Mutating a minibinder against a Sphingobium DUF6950 family protein

Target, a DUF6950 family protein from an unclassified Sphingobium (possibly one domain): MKLERKATWVENLSIYLANVADQRFEWGKSDCALFAAGAVEAVTGTDLAANFRGQYSSWREAARWLRANDFRSFEEAVSSKLGDPVHPAQAGRGDIVMRRSGNGNILGVCVGKHCWFLGDETIGYDAEYQPITQPTLISYPTLQCDFAWTIGSLYAAS

Starting minibinder: SAREEFEEILEDLGAPEDKKEELIRLLRKYEKAGGKSPEVFRELTELASQMPFGIPMSNEEIEELLRELVKLLKMIEEGGDDDEQ

Predicted starting complex, target first:
Amino acid sequence: MKLERKATWVENLSIYLANVADQRFEWGKSDCALFAAGAVEAVTGTDLAANFRGQYSSWREAARWLRANDFRSFEEAVSSKLGDPVHPAQAGRGDIVMRRSGNGNILGVCVGKHCWFLGDETIGYDAEYQPITQPTLISYPTLQCDFAWTIGSLYAAS
Amino acid sequence: SAREEFEEILEDLGAPEDKKEELIRLLRKYEKAGGKSPEVFRELTELASQMPFGIPMSNEEIEELLRELVKLLKMIEEGGDDDEQ
Repeated sequence: MKLERKATWVENLSIYLANVADQRFEWGKSDCALFAAGAVEAVTGTDLAANFRGQYSSWREAARWLRANDFRSFEEAVSSKLGDPVHPAQAGRGDIVMRRSGNGNILGVCVGKHCWFLGDETIGYDAEYQPITQPTLISYPTLQCDFAWTIGSLYAAS
Repeated sequence: SAREEFEEILEDLGAPEDKKEELIRLLRKYEKAGGKSPEVFRELTELASQMPFGIPMSNEEIEELLRELVKLLKMIEEGGDDDEQ
């Protein structure tokens, strides 16, 4: 699929990221795939999430959705929407990244040397010394990510 | 059945056939530790990171998954899969 960035993509992306910075993770409503899809929509005007938004409400349902759609991995599903991945060294602002972790593979949005991911921050502790958290975007170095997908071109390609 | 549910969970994880034996071994080790071994928990999450789906999960989701898998494995080993009707 070929995507093309809007002339206003820089401002659109900044507004998007500010608007979702405190968004709580919810399967099928506000998960990392929907976070990435929202960024792509801000940059290009194209909603790539139409066929999966609201189609699952747990990790098992998300996995079953992938299998029902004949994807062998989350990376393959992302690549079906965004094309072949590239090395993160090729990622720039507005591109999509994925990082592997012990808790799974997570999509993020590149903003230059760093990428934003959905996450939480500790804002205090309760009386039982359990962390009190709130949702926030978490920064991670672009060059430490595992995959990237370039999103469109500002210049009309030949 | 317990066996069918166990296999469905492994399929949802995208566990390759060659990783299933290691997963079962680690689940038994985790059960022997009473479900409270940070070392075995890390081994299990490292194994999961090698699986092709790699669906992100919170630590709480992983712990619940491990408890369910241990429960199912015990049911398979103790009574066989008798509740198919």

All structures and effects on binding described here were computed, not measured.

Design 1 made the binder mutations Glu5Ile/Ile55Phe. Glu5, in helix 1, had formed a salt bridge with target Arg60, while loop residue Ile55 lay against target Trp27, Trp59, Ala63 and Leu66. The pair was predicted to be harmful. Ile5 made no lasting contact, and Phe55 additionally reached target Ala62 and Phe74. The lost bridge or the ring's bulk may have outweighed that extra packing.

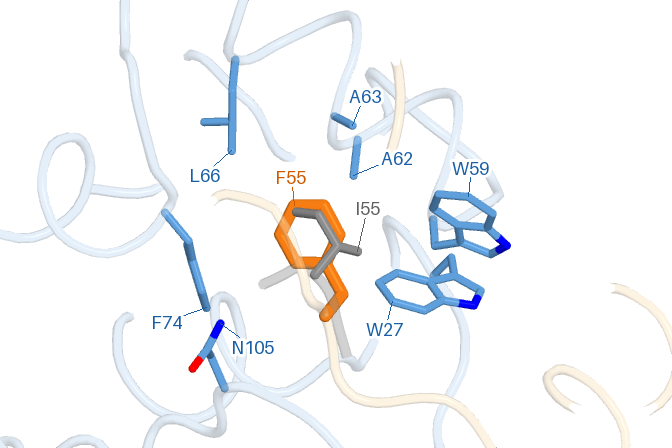
Ile55Phe, with the old side chain gray, the new one orange, and target residues including Trp27, Trp59 and Phe74 blue. Dashes in these pictures mark polar contacts in a single prediction; a bond that most other predictions lack is treated as absent in the text.

Design 2 tried Ile9Tyr/Met57His. Ile9 had rested against target Arg60, and loop residue Met57 had touched target Trp59 and hydrogen-bonded to Asn103 through its backbone. These mutations were predicted to be harmless. Tyr9 added target Trp59 and a hydrogen bond to Arg60, while His57 traded its partners for target Phe25 and Trp27. Gains and losses probably cancelled, and the start remained the current lead.

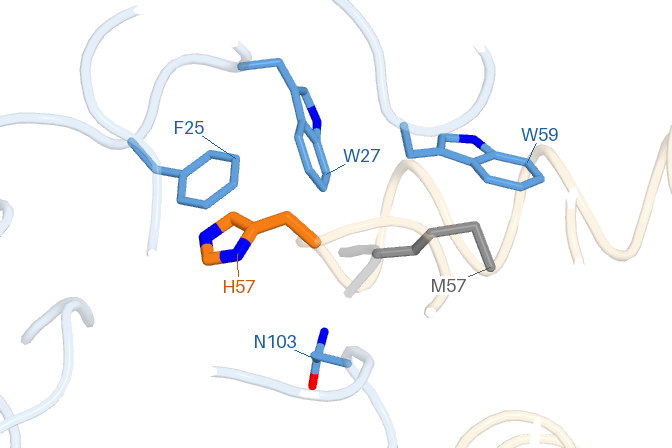
Met57His with target Phe25, Trp27, Trp59 and Asn103.

Design 3 carried Gly54Ala/Glu61Leu. Gly54 had shared a backbone hydrogen bond with target Asn105, and Glu61, in helix 4, had hydrogen-bonded to target Trp27. The predicted effect was harmful. Ala54 kept its backbone bond, but Leu61 only grazed the target. Leucine cannot accept a hydrogen bond from the tryptophan, which may explain the decline.

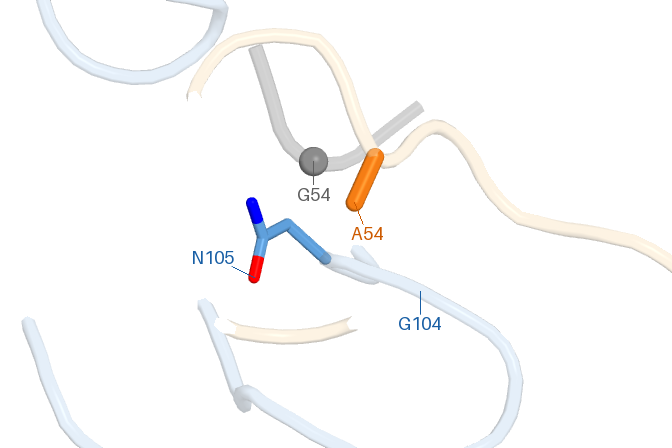
Gly54Ala beside target Gly104 and Asn105.

Design 4 introduced Thr45Gln/Pro56Gly. Thr45, in helix 3, had touched target Gly102, and loop residue Pro56 had leaned on target Trp27. Predicted to be helpful, this design became the current lead. Gln45 added a hydrogen bond to target Asn103, and the backbones of Gly56 and binder Met51 now bonded to target Asn105. Proline lacks a backbone NH, so replacing it plausibly let the loop pair better with the target strand, though the glutamine may share the credit.

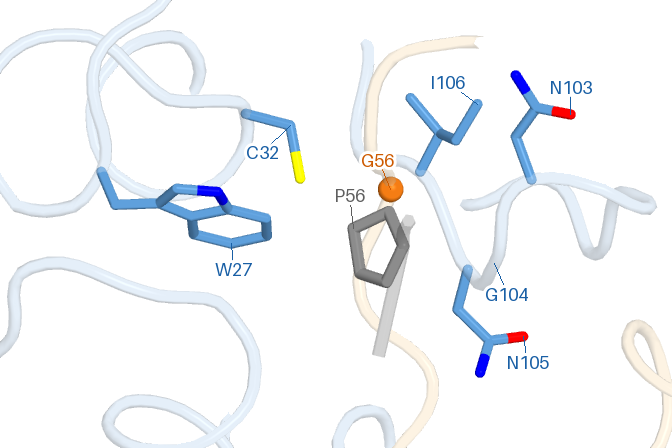
Pro56Gly near target Trp27, Asn103 and Asn105.

Design 5 tested Asp12Asn/Ser58Thr. Asp12, in helix 1, had sat against target Trp59 and formed salt bridges with Arg60 and Arg64, while Ser58 only brushed target Asn103. The combination was predicted to be very harmful. Asn12 touched target Trp59 and Ala63 without bridging the arginines, and Thr58 stayed peripheral. Asparagine is close to aspartate in shape, so the missing charge was the likeliest cause.

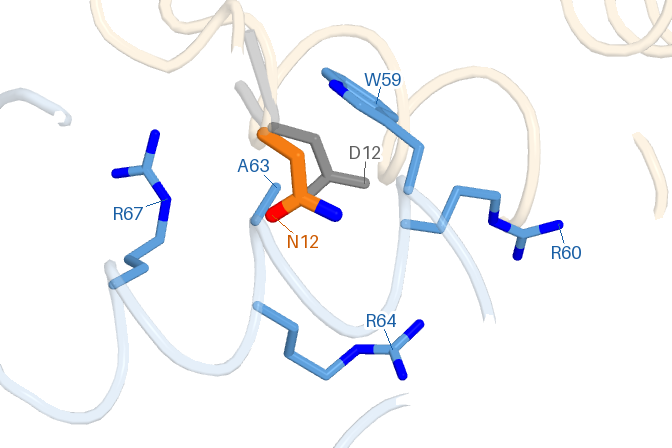
Asp12Asn with target Trp59, Arg60, Arg64 and Arg67.

Design 6 combined Glu11Leu/Ser58Pro/Asn59Ala/Glu84Val. Glu11 had formed a salt bridge with target Arg67, Ser58 had skimmed target Asn103, Asn59 had hydrogen-bonded to it, and Glu84 had no stable partner. Together they were predicted to be helpful, and all were carried forward. Leu11 still lay against Arg67, Pro58 met target Phe25, Ala59 lost the hydrogen bond, and Val84 stayed free. Binder Phe53 also gained a backbone bond to target Trp59. Proline may have stiffened the loop while contacting an aromatic ring, but no mutation was isolated.

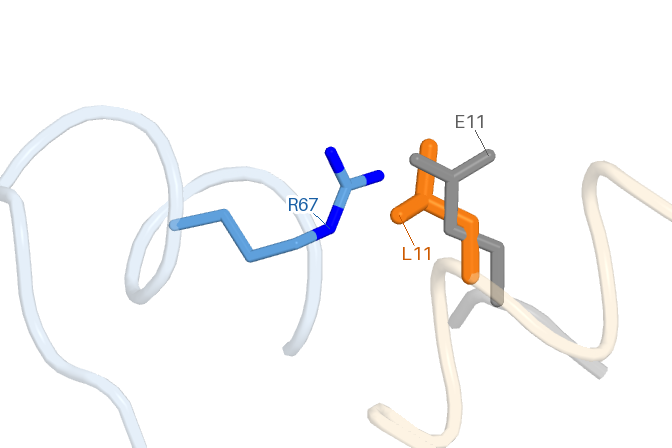
Glu11Leu beside target Arg67.

Design 7 made Gly54Phe/Ile62Val. Gly54 had held target Asn105 through backbone hydrogen bonds, and Ile62, in helix 4, had touched target Asn103. The prediction was that the pair was helpful, making it the current lead. Phe54 kept those bonds and covered target Asn103 and Gly104, while Val62 retained its contact. A glycine leaves the target's backbone exposed, and a flat ring probably buried it better than Gly54 or the earlier alanine could.

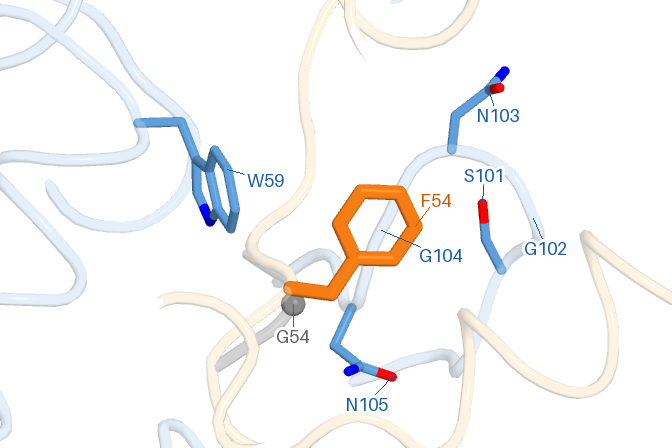
Gly54Phe with target Asn103, Gly104 and Asn105.

Design 8 carried Glu5Asp/Asp12Glu/Leu13Glu/Phe53Leu. Glu5 had paired with target Arg60, Asp12 with Arg60, Arg64 and Arg67, and Leu13 had touched target Trp59. Phe53 had nestled among target Ala63, Leu66, Arg67, Phe71, Arg72 and Ser73. This set was predicted to be severely harmful. The binder could not be placed reliably, leaving its new contacts unknown. Charge beside the tryptophan, a longer acid at 12 and the lost ring were all possible causes.

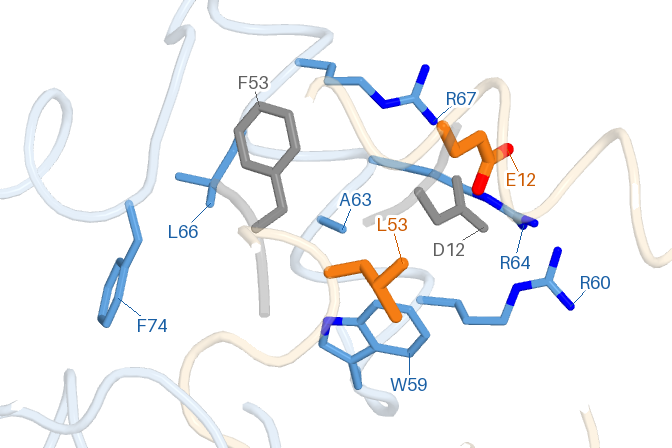
Phe53Leu and Asp12Glu, laid onto the earlier design's pose, with target Trp59, Arg60, Arg64, Leu66 and Arg67.

Design 9 tried Glu5Lys/Asp12Gly, at the helix 1 acids that had shared target Arg60, with Asp12 also engaging Arg64 and Arg67. The result was predicted to be harmful. Lys5 found no partner and Gly12 hardly met the target. Binder Glu8 and Glu68 picked up salt bridges to Arg64 and Arg60 respectively, but these apparently could not replace the ones removed.

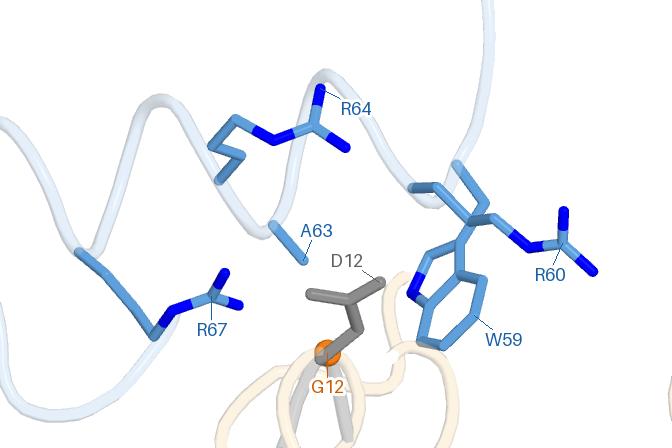
Asp12Gly facing target Arg60, Arg64 and Arg67.

Design 10 introduced Glu5Asp/Ile9Leu/Phe54Tyr/Leu65Val. Glu5 had bridged to target Arg60, Ile9 and Leu65 had flanked target Trp59, and Phe54 had covered target Asn103 and Gly104. The mutations were predicted to be harmless, leaving the current lead in place. Asp5 lost the bridge, Leu9 and Val65 stayed against Trp59, and Tyr54 added a hydrogen bond to the backbone of target Gly102. These conservative swaps seemingly preserved the packing that mattered.

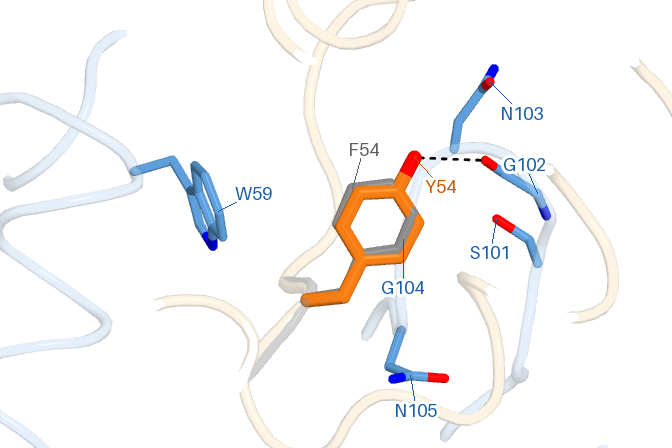
Phe54Tyr with target Gly102, Asn103, Gly104 and Asn105.

Design 11 tested Glu8Asp/Lys19Glu. Glu8 had formed a salt bridge with target Arg60, whereas Lys19, in helix 2, had no regular contact. Both together were predicted to be harmless, with no clear gain. The shorter Asp8 scarcely reached Arg60, and Glu19 remained unengaged. The bridge was probably dispensable because binder Glu5 and Asp12 also served that arginine.

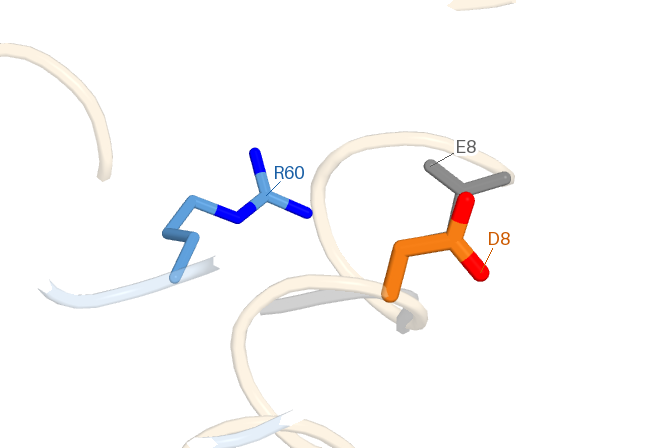
Glu8Asp beside target Arg60.

Design 12 combined Glu5Gln/Leu11Glu/Met51Phe/Pro52Gly. Glu5 had paired with target Arg60, and Leu11 had touched Arg67. In the loop, Met51 and Pro52 had made backbone bonds to target Asn105 and Phe74 respectively, with Pro52 also touching Ser73. The predicted effect was harmless, and the current lead stood. Gln5 disengaged, Glu11 stayed against Arg67, and Phe51 and Gly52 kept their backbone bonds. Such bonds need no particular side chain, which may explain the tolerance.

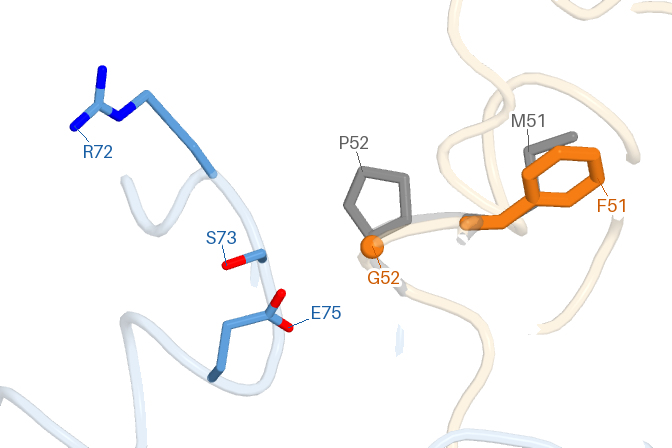
Pro52Gly and Met51Phe near target Arg72, Ser73 and Glu75.

Design 13 made Gln45Ser/Phe53Trp. Gln45 had rested against target Gly102, and Phe53 had occupied the site running from target Ala63 to Ser73, with a backbone bond to Trp59. This pair was predicted to be harmful. Ser45 made only faint contact. Trp53 hydrogen-bonded to the backbone of target Phe71 but lost both Ala63 and the Trp59 bond. The larger ring may have seated less deeply, or serine may have been too short.

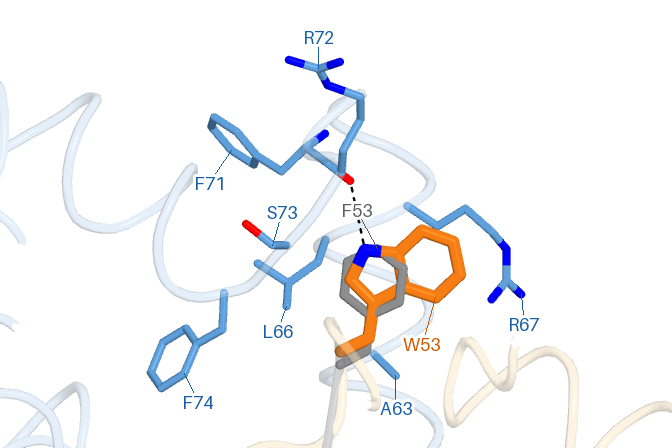
Phe53Trp among target Ala63, Leu66, Arg67 and Phe71.

Design 14 carried Pro52Asp/Glu61Asp. Pro52 had contacted target Ser73 and Phe74, and Glu61 had hydrogen-bonded to target Trp27. The prediction marked these as harmful. Asp52 kept its contacts and gained a salt bridge to target Arg100, but Asp61 no longer reached the target. As in design 3, the decline accompanied loss of the Trp27 bond, suggesting that glutamate's reach mattered.

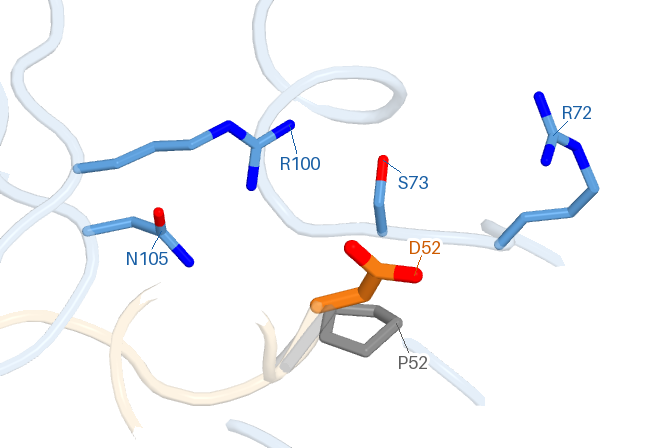
Pro52Asp with target Arg72, Ser73, Arg100 and Asn105.

Design 15 tried Asp12Ala/Leu13Met. Both original residues had touched target Trp59, and Asp12 had also bridged Arg60, Arg64 and Arg67. The mutations were predicted to be strongly harmful. Ala12 and Met13 still met Trp59, and the backbone of Ala12 bonded to Arg67, but the salt bridges at 12 were gone. That again pointed to the carboxylate.

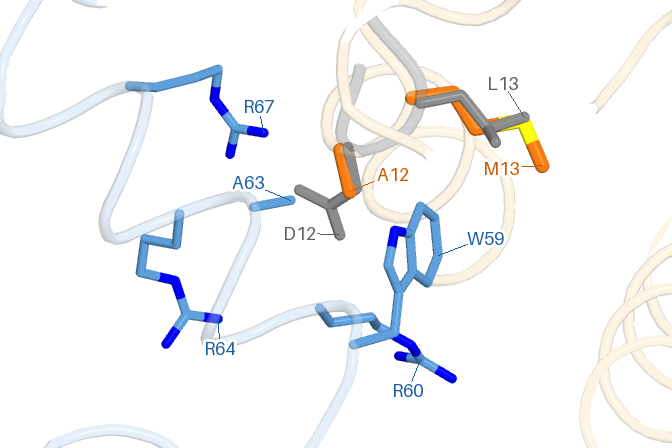
Asp12Ala and Leu13Met with target Trp59, Arg60, Arg64 and Arg67.

Design 16 introduced Gln45Lys/Gly56Phe. Gln45 had touched target Gly102, and Gly56 had bonded to the backbone of target Asn105. They were predicted to be harmless and were not retained. Lys45 kept Gly102 and hydrogen-bonded to target Asn103. Phe56 preserved the backbone bond and added target Phe25, Cys32, Asn103 and Ile106. The contacts did not explain why this brought no gain, but position 56 seemed to need a backbone NH more than glycine itself.

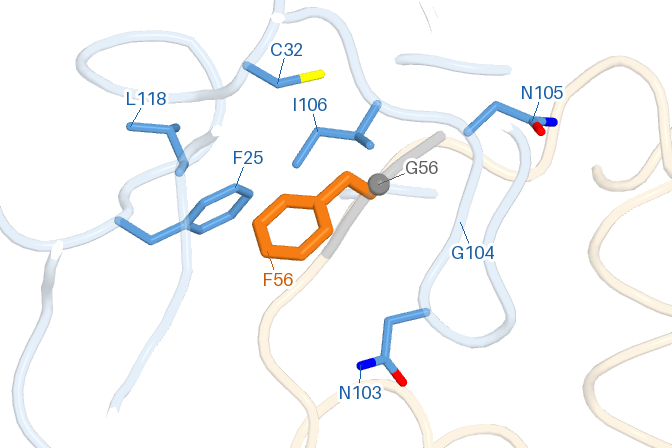
Gly56Phe among target Phe25, Cys32, Asn105 and Ile106.

Design 17 tested Glu5Lys/Gln45Met, where Glu5 had bridged to target Arg60 and Gln45 had touched Gly102. The pair was predicted to be harmless, without displacing the current lead. Lys5 made no lasting contact, and Met45 stayed against Gly102. Tolerance of Glu5Lys here suggested that Asp12Gly had caused the decline in design 9.

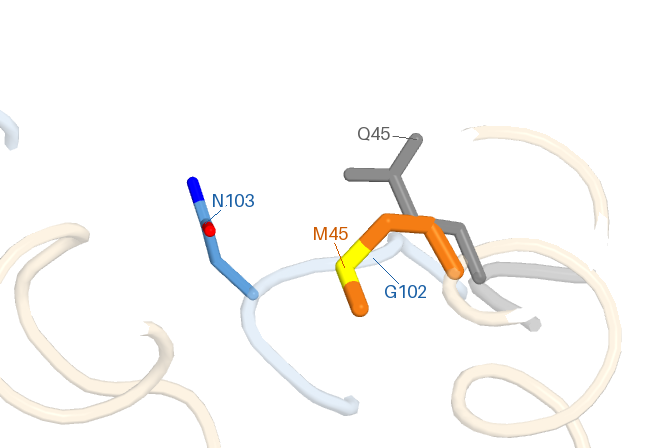
Gln45Met beside target Gly102 and Asn103.

The best overall was design 7, which accumulated Glu11Leu/Thr45Gln/Gly54Phe/Pro56Gly/Ser58Pro/Asn59Ala/Ile62Val/Glu84Val. It had a confidently modelled interface and was predicted to bind far better than the start.

Final sequence: SAREEFEEILLDLGAPEDKKEELIRLLRKYEKAGGKSPEVFRELQELASQMPFFIGMPAEEVEELLRELVKLLKMIEEGGDDDVQ

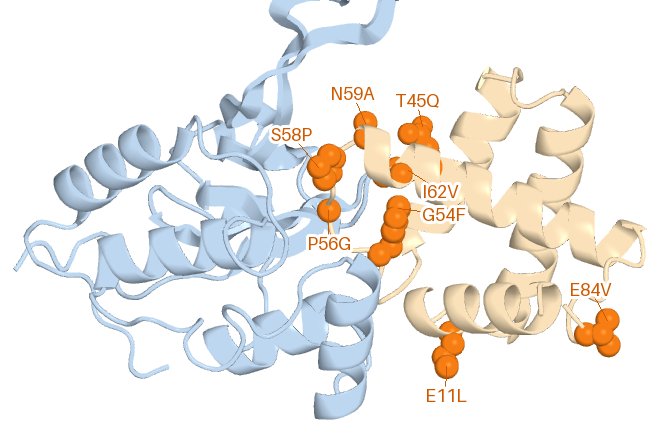
The final complex, with the target pale blue, the binder pale orange, and side chains that differ from the start as orange spheres.

For this target, the predictions favored aspartate at binder position 12, facing target Arg60, Arg64 and Arg67, with hydrophobic side chains at 9, 13 and 65 around target Trp59. In the binder's loop, they favored phenylalanine at 53 against the target helix, phenylalanine or tyrosine at 54 over target Gly104, isoleucine at 55, and a residue at 56 able to donate a backbone hydrogen bond to target Asn105. Glutamate at 61 for target Trp27 and a long side chain at 45 for target Gly102 were also preferred, while positions 5, 8 and 11 were more forgiving.

Since mutations always came in groups, these assignments remain inferences. The predictions argued most strongly against replacing Asp12, and also against resizing Phe53, changing Glu61 or keeping proline at 56. Extra contacts elsewhere were no guarantee of better predicted binding.